# Minibinder variants against Opisthorchiidae carbonic anhydrase 6

The starting design is a 64-residue minibinder that sits on carbonic anhydrase 6 from Opisthorchiidae through two helices and the loops that follow them. All structures and binding effects described here are computed, and none has been measured.

Target sequence: MELKVLSAHLFSWILVGPLFVVHIKAAEWSYADTSKWPKDYPSCSGYYQSPIDLTYKDSVYAPQLGQITITNLSKVEQTTYKVTNNGHTVEVSFNEKQWKISLGSDEDPYYPIQMHFHWGGPTREGSEHLIGDLRHAMETHIVCYNGRLYKSKEEATSSPNGLAVVGILHEEDKLAQTEQTEFGKMGEFETALASITTTKESKNIAAFDLAGLLGQVDTTQYFRYQGSLTTPPCTQNVMWTVFTTFVPVTPAQLELLRGLRTSSSTPLQDNYRPVQPLNDPHSPLPRTVYRTISAANRFTHSWWSFVMLSFLACCSHGIL

Starting design: MPKTPAELADARAIIAFFVEYFRRQKPGRTREEVEAYVRDQFADVIDEADIARNRDLFDRAYGR

Modelled complex:
């Protein structure tokens, strides 16, 4: 008699219980199938996603955007940066407000939070952005928050217009000397990679000069557009600046990155998102990509153009 | 529609850059792919006649 009443009471309790089933935490995302990201991260199916193919033909010339500048705000005698293998990339964490970046004519202060990298496996290039349908060997991202709009990186990261990302593209060059490469400006970074091969491992390195690192690019020559984080949650709050100067990376440096392991103990490589549409046909408003340099000026005045002009002049004299 | 000497020089500079770039950085691309690339990406600057006028640059890089 009492058993039947207990069974009915337990049944009622069970029916109420499913309404309080906590959402199972989102599955760990990976680069194995990026088309699955929107299931747990709806912003990844938004209309203003990154990366994109950056083209001269589909961009608007805007030289008034001005030069990118960087300032060291700290005079601390010695600081360190933390280098972490997070299973998706290697990340260098900056001390809050150590550096300030001005993104041209926009005079808002942007504070670098971290930098990280995207690269390919041994037979693939691994940049995220394309330049004119071309993938490049590696891409560096310097993630910053807007210090005028928000008081902290935590507030800014999920807030409208909260982030800016500076992208640097790399070509593989087996003849480059270490001091010509980005990693060559990062002090102990290359050595640290051997100590963080397992996901979640980290190592402190001596702070390096981020301004000296940016001295390797022409800070007047870039694309600018509004987009997103390129990883989940794919938040559409990022002002992108992608420099058009290619900084060399060596085959040995790429192999150091490929020595890192994912959380599944596979080689950490091919950690780039496929390009997203610039303008989705279903989007109510198009977005615009701006560029600070004309096509002709880029190929006659850049360091790449100088190398090519020297080659052409040499060939003209040698042929004649 | 005749191009000015400056327009001809600009087209040649762009073609010269990409012929050398692809040879050094993208050696798996064919000559025909490189020709198509510069036509598509710089269609407002480079036309079919520019490709033909700059045949010497392609011949030197691809041996044809």
């Amino acid at each position: 008699m009492e058993l039947k009443v207990l069974s009915a009471h337990l049944f009622s309790w069970i029916l109420v219980g499913p309404l309080f089933v906590v959402h199972i935490k989102a599955a760990e995302w990976s680069y194995a199938d990026t088309s699955k990201w929107p299931k747990d991260y709806p912003s990844c199916s938004g209309y203003y996603q990154s990366p994109i193919d950056l083209t001269y033909k589909d961009s608007v010339y805007a030289p008034q955007l001005g030069q990118i500048t960087i300032t060291n705000l700290s005079k601390v005698e010695q600081t360190t940066y933390k280098v972490t293998n997070n299973g998706h990339t290697v990340e260098v964490s900056f001390n809050e407000k150590q550096w300030k970046i001005s993104l041209g004519s926009d005079e808002d202060p942007y504070y670098p939070i971290q930098m990280h990298f995207h690269w390919g496996g041994p037979t693939r290039e691994g940049s995220e952005h394309l330049i004119g349908d071309l993938r490049h060997a590696m891409e560096t991202h310097i993630v910053c928050y807007n210090g005028r709009l928000y008081k902290s990186k935590e507030e800014a990261t999920s807030s409208p217009n909260g982030l800016a990302v500076v992208g640097i593209l790399h070509e593989e060059d087996k003849l480059a000397q270490t001091e010509q490469t980005e990693f060559g400006k990062m002090g102990e970074f290359e050595t640290a990679l051997a100590s963080i091969t397992t996901t979640k491992e980290s190592k402190n390195i001596a702070a390096f000069d981020l301004a000296g690192l940016l001295g390797q690019v022409d800070t007047t020559q870039y694309f600018r557009y509004q987009g997103s984080l390129t990883t989940p949650p794919c938040t559409q709050n990022v002002m992108w600046t992608v420099f058009t100067t290619f900084v060399p990376v060596t085959p040995a440096q790429l192999e150091l990155l490929r020595g890192l392991r994912t959380s599944s103990s596979t080689p950490l490589q091919d950690n780039y998102r496929p390009v997203q549409p610039l303008n989705d046909p279903h989007s109510p408003l198009p977005r615009t990509v701006y560029r600070t340099i004309s096509a002709a000026n880029r190929f006659t005045h850049s360091w790449w153009s100088f190398v090519m002009l020297s080659f052409l002049a040499c060939c003209s004299h040698g042929i004649l | 529609m005749p191009k000015t000497p400056a327009e001809l020089a600009d087209a040649r500079a762009i073609i010269a850059f990409f012929v050398e770039y692809f040879r050094r950085q993208k050696p798996g691309r064919t000559r025909e792919e490189v020709e198509a690339y510069v036509r598509d990406q710089f269609a407002d600057v480079i036309d079919e006649a520019d490709i033909a006028r700059n045949r010497d640059l392609f011949d030197r890089a691809y041996g044809r």

Helix 1 supplies much of the interface. Its I14, F17 and F18 gather around target F299, while Y21 and F22 rest on target L134. Y21 also hydrogen-bonds to target H136 and E171, and Q25 lies against that same glutamate. In the next loop, K26 forms a salt bridge with target E125. On helix 2, Y37 and Q41 meet target G132, and D40 pairs with target K57. Just beyond, F42 touches target Y56, A295 and F299.

Each variant mutates the best binder so far, called the parent, and is compared with it. Residues belong to the binder unless marked as the target's.

1. After Q25A+R29S, the predicted affinity for the target is lower. In the parent, Q25 on helix 1 lies against target E171, and loop residue R29 only grazes target L134. Both mutations shorten a side chain, and one removes a positive charge. The variant cannot be placed reliably on the target, so its contacts are unknown and neither mutation can be singled out. The parent stays.

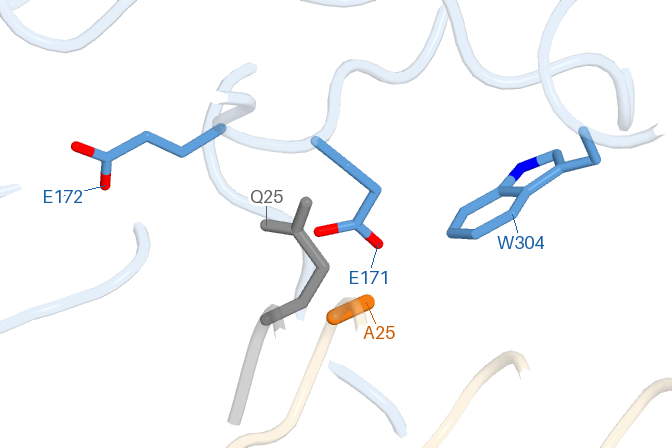
Q25A near target E171, E172 and W304, with the old side chain in gray, the new one in orange and target residues in blue. In every panel, a dashed line is a polar contact in that particular model; a bond that most other predictions lack is treated as absent in the text.

2. For the Q25W+K26R variant, we'd expect binding to be stronger than the parent's. W25 keeps the contact with target E171 and extends to target D173. R26 retains the lysine's salt bridge to target E125 and its hydrogen bond to the backbone of target R135, and adds a salt bridge to target E171. A broad ring and a guanidinium group plausibly suit this acidic patch, though their effects cannot be separated. The binder also shifts, moving I14 from target F299 to A295 and bringing D40 near the like-charged target D133. This variant becomes the parent.

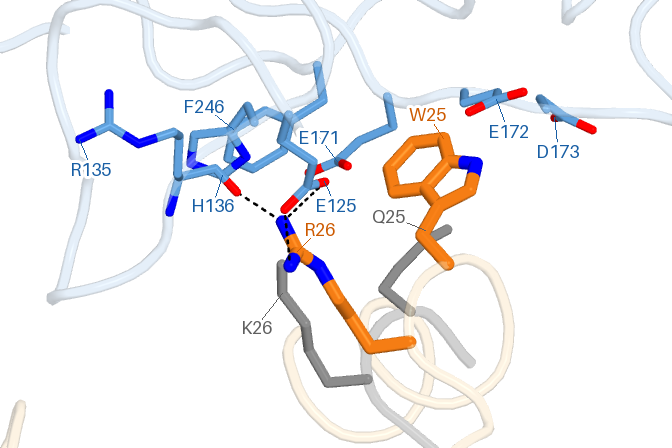
Q25W+K26R with target E125, R135, E171 and D173.

3. There is reason to expect that I14V+F42Y makes binding much weaker. On helix 1, V14 keeps the isoleucine's contact with target A295 and adds target F299, while Y42 lies on target Y56 as the phenylalanine does. The losses appear elsewhere: the binder moves, F18 leaves target Y56, and D40 loses its salt bridge to target K57. That rearrangement may be the cost, but it cannot be traced to either mutation alone. The pair is dropped.

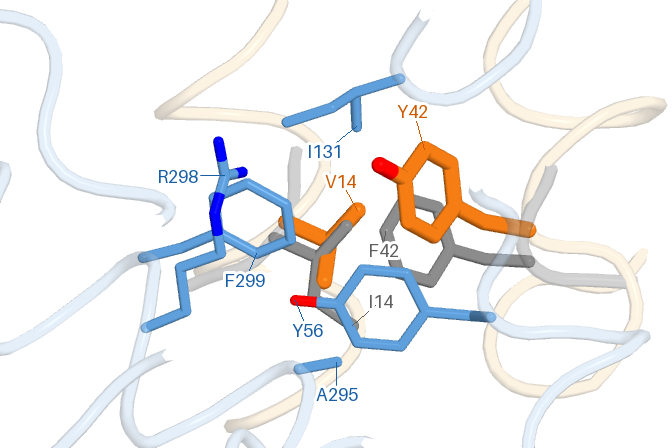
I14V+F42Y with target Y56, A295 and F299.

4. After W25Y+F42Y, the modelled affinity is higher. Y25 rests on target E171 without the tryptophan's packing against target D173, and Y42 stays on target Y56. The binder settles differently, so that F17 reaches target F299 and W303 and R24 reaches target S310. R26 gives up its salt bridge to target E125 and F18 leaves target Y56, but D40 moves clear of target D133. Added aromatic packing and less charge repulsion may outweigh the losses. Both mutations pass into the new parent.

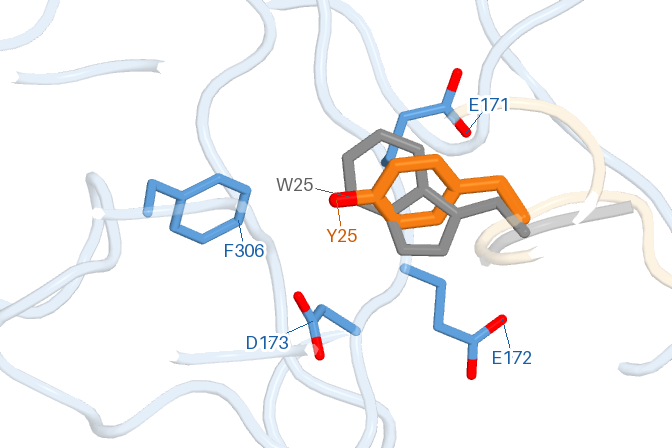
W25Y near target E171, E172 and D173, with the old binder laid onto the new pose.

5. For R24Y, we'd expect weaker binding than the parent's. R24, on helix 1, forms a salt bridge with target D173 and lies against target L175 and S310. Tyrosine still touches target L175 and offers the aspartate a hydrogen bond, but a neutral hydroxyl is probably a poor substitute for a positive charge there. The parent keeps R24.

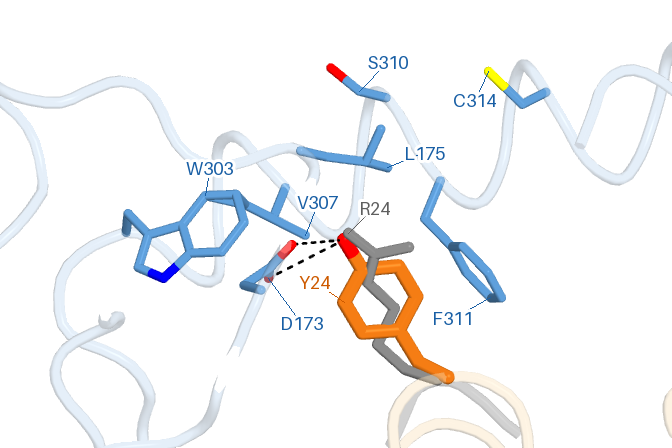
R24Y with target D173, L175 and S310.

6. There is reason to expect that Y42W+V45T makes binding neither stronger nor weaker. In the loop after helix 2, the larger W42 keeps target Y56 and also reaches target S294 and F299. The more polar T45 only brushes target A295, where valine packs against it. Q41 gains a hydrogen bond to the backbone of target Y56. Gains and losses may cancel, or both mutations may matter little. The parent is unchanged.

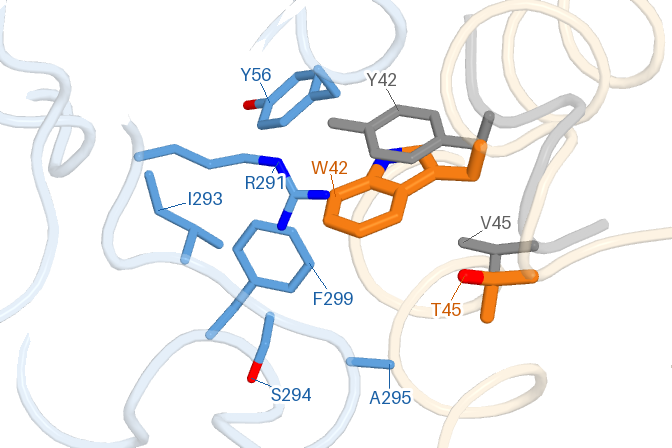
Y42W+V45T with target Y56, S294, A295 and F299.

7. After Y42I, the computed affinity is much lower. Isoleucine still touches target Y56, but the binder shifts and F17 comes away from target F299 and W303. A branched aliphatic side chain lacks the flat face and reach of a ring, which may be needed here to hold helix 1 in position. Y42 stays.

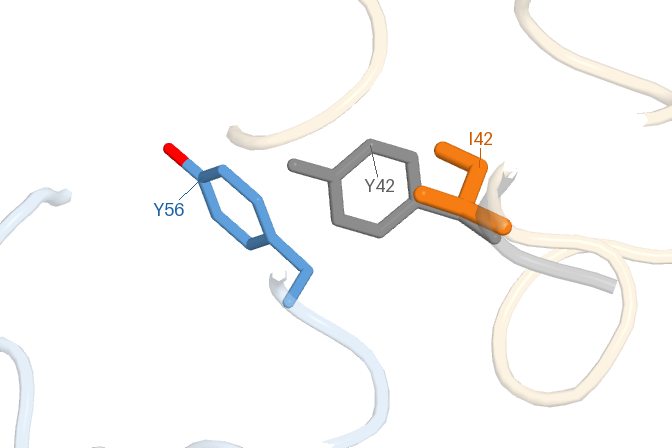
Y42I beside target Y56, with the old binder laid onto the new pose.

8. For F17E, we'd expect binding to fall below the parent's. The phenylalanine on helix 1 sits against target F299 and W303, whereas glutamate leaves both and touches target M308. A carboxylate is costly to bury among nonpolar side chains, which likely adds to the loss of ring packing. The mutation is not kept.

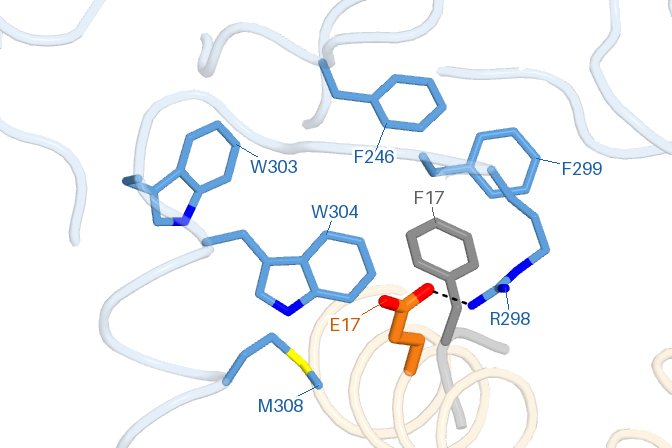
F17E with target F299, W303 and M308.

9. There is reason to expect that R24N+R29L weakens binding greatly. Asparagine is short and neutral, so it cannot reproduce the salt bridge from R24 to target D173. Leucine replaces a loop arginine that hardly reaches target L134. No dependable bound arrangement emerges for this variant, so the lost charge pair is only a candidate explanation. Both arginines remain in the parent.

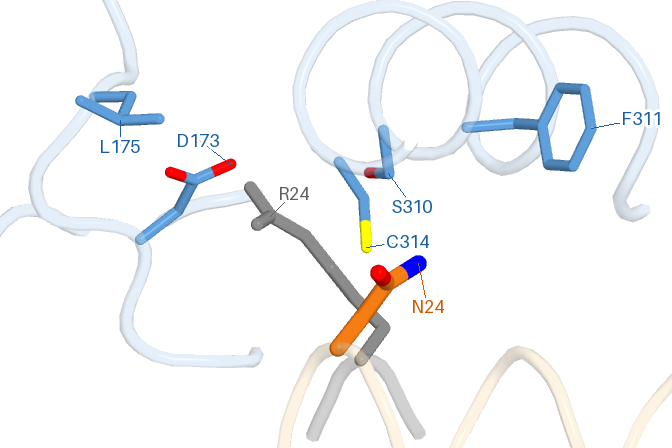
R24N with target D173, L175 and S310.

10. After F17M, the predicted affinity is far lower. Methionine keeps the phenylalanine's contacts with target F299 and W303 and even adds target W304, while R24 leaves target S310. These contacts do not explain so large a drop. One possibility is that a rigid ring fits this aromatic cluster better than a flexible chain, which would also agree with F17E. The parent keeps F17.

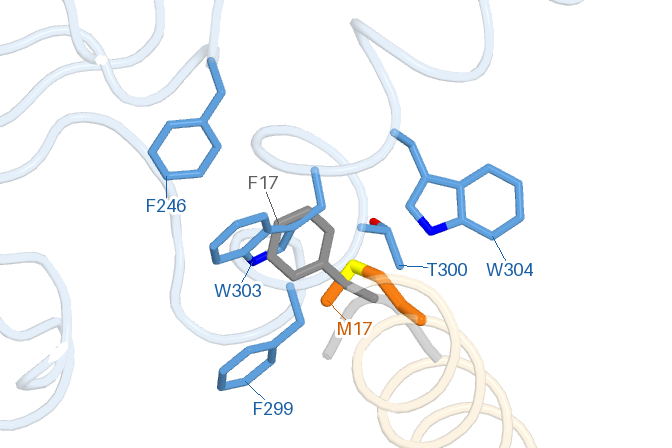
F17M with target F299, W303 and W304.

11. For D10N+Y42S, we'd expect much weaker binding than the parent's. On helix 1, D10 touches target A295 and A296, and asparagine keeps only the latter. S42 trades the ring's packing on target Y56 for a hydrogen bond to target R298. Given Y42I, losing the ring is a plausible cause, although D10N may contribute. Neither is carried forward.

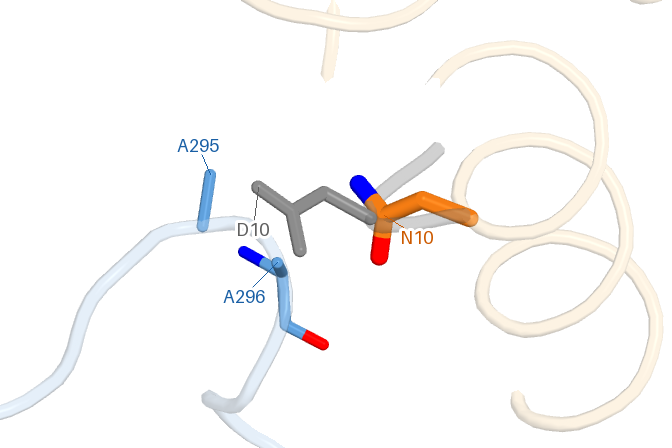
D10N with target A295 and A296.

12. There is reason to expect that R24W makes binding much weaker. Tryptophan puts a bulky, neutral ring where arginine pairs with target D173 and lies along target L175 and S310. The modelled complex is too uncertain to assign new contacts. Together with R24Y, the result suggests that an aromatic surface cannot stand in for a long, charged side chain here. The parent stays.

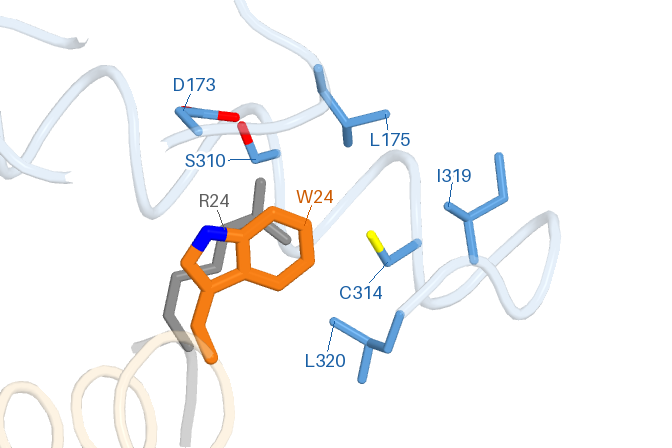
R24W with target D173, L175 and S310.

13. After I14V, the computed affinity is higher. Valine, one carbon smaller, rests on target F299 where isoleucine rests on target A295. F17 gains target R298, and D40 adds a backbone hydrogen bond to target K57, so the trim may let the binder seat more snugly. R24 leaves target S310, suggesting that this contact is dispensable. V14 and Y42 fare badly together in variant 3, where position 25 is tryptophan, so their value appears to depend on the rest of the interface. This variant becomes the parent.

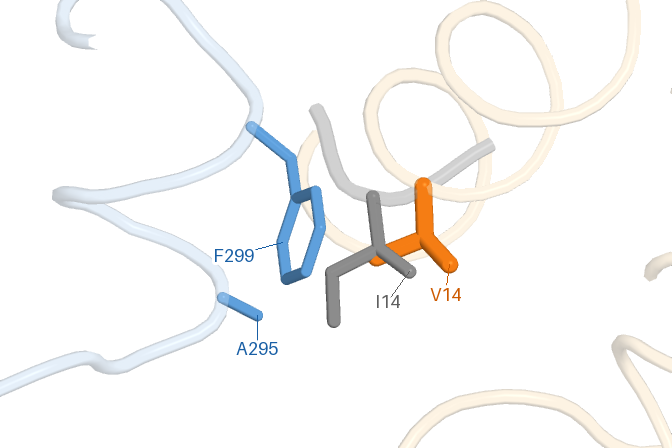
I14V with target A295 and F299.

14. For F22Y+R24H, we'd expect binding to be far weaker than the parent's. Both positions lie on helix 1. Tyrosine adds a hydroxyl to the ring that covers target L134, and histidine, shorter and mostly neutral, replaces the arginine paired with target D173. The variant has no trustworthy placement on the target, and either mutation could be responsible. Both are dropped.

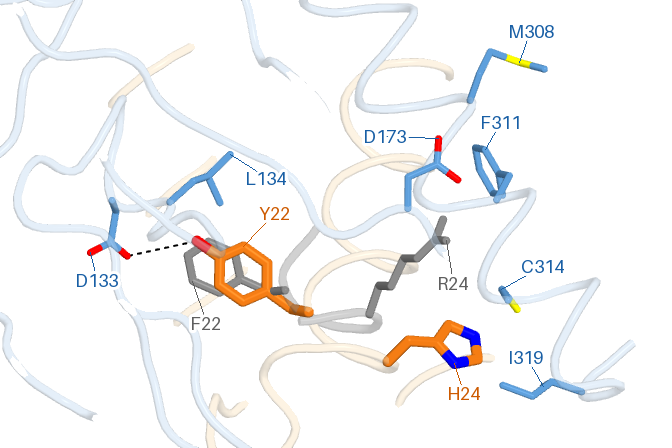
F22Y+R24H with target D133, L134 and D173.

15. There is reason to expect that A13D+F22Y weakens binding sharply. The small A13 on helix 1 fits against target F299 and T300, whereas aspartate finds no lasting contact. Y22 only skims target L134, on which phenylalanine packs. As the binder shifts, R26 regains its salt bridge to target E125, but the hydrogen bonds from Y25 to target D173 and from D40 to target K57 are lost. Each mutation adds polarity to a largely nonpolar contact, and both may cost something. The parent is unchanged.

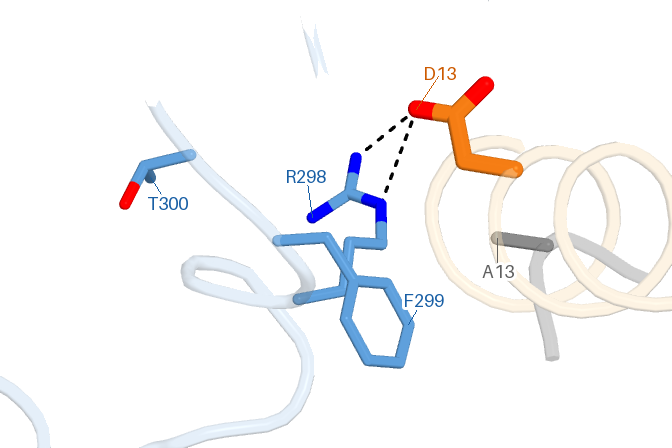
A13D with target R298, F299 and T300.

16. After F22L, the predicted affinity is much lower. Leucine still meets target L134, and Y21 gains a hydrogen bond to target H136. Earlier in helix 1, however, D10 leaves target A295, A13 leaves target F299 and F17 leaves target R298. The phenyl ring may therefore help set how the whole helix lies, which hydrophobicity alone does not achieve. F22 stays.

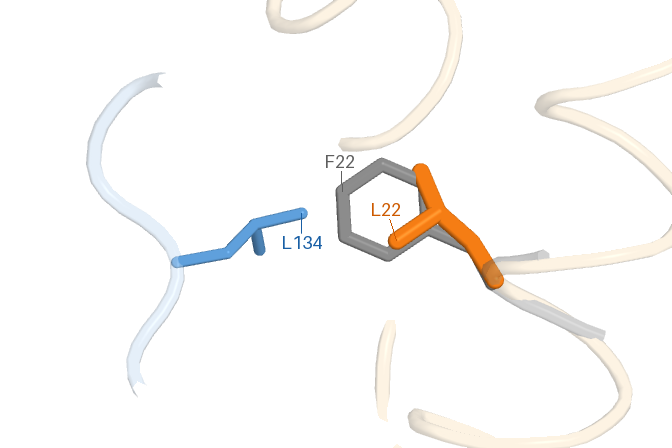
F22L beside target L134.

The best design overall is variant 13, which carries I14V+Q25Y+K26R+F42Y relative to the start. It is predicted to bind far more strongly than the starting design, and its interface is modelled with confidence.

Final design: MPKTPAELADARAVIAFFVEYFRRYRPGRTREEVEAYVRDQYADVIDEADIARNRDLFDRAYGR

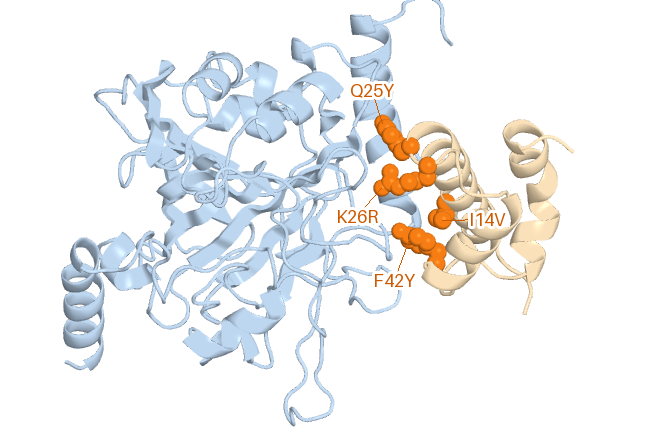
The whole final complex, with the target in pale blue, the binder in pale orange and the side chains that differ from the start as orange spheres.

Against this target, the predictions favor a helix 1 with a nonpolar face running from target F299 to target L134. Small side chains at 13 and 14 sit beside F17 and F18 on the phenylalanine, although the benefit of V14 appears to depend on context. Y21, F22 and, from helix 2, Y37 cover the leucine. Phenylalanine is preferred over every replacement tried at 17 and 22. Position 42 favors an aromatic ring against target Y56, with tyrosine retained and tryptophan tolerated alongside V45T.

Next to this nonpolar face, the predictions favor complementary charges and hydrogen-bond donors. R24 pairs with target D173, R26 with target E171 and D40 with target K57, while Y21 and Y25 hydrogen-bond to target E171 and D173 respectively. The evidence is most direct for R24, since Y25 and R26 enter only alongside other mutations and Y21 and D40 are never varied. The predictions argue against removing the charge at 24, swapping the rings at 17, 22 or 42 for non-aromatic side chains, and placing a negative charge at 17. Less certainly, they also disfavor added polarity at 13 and 22.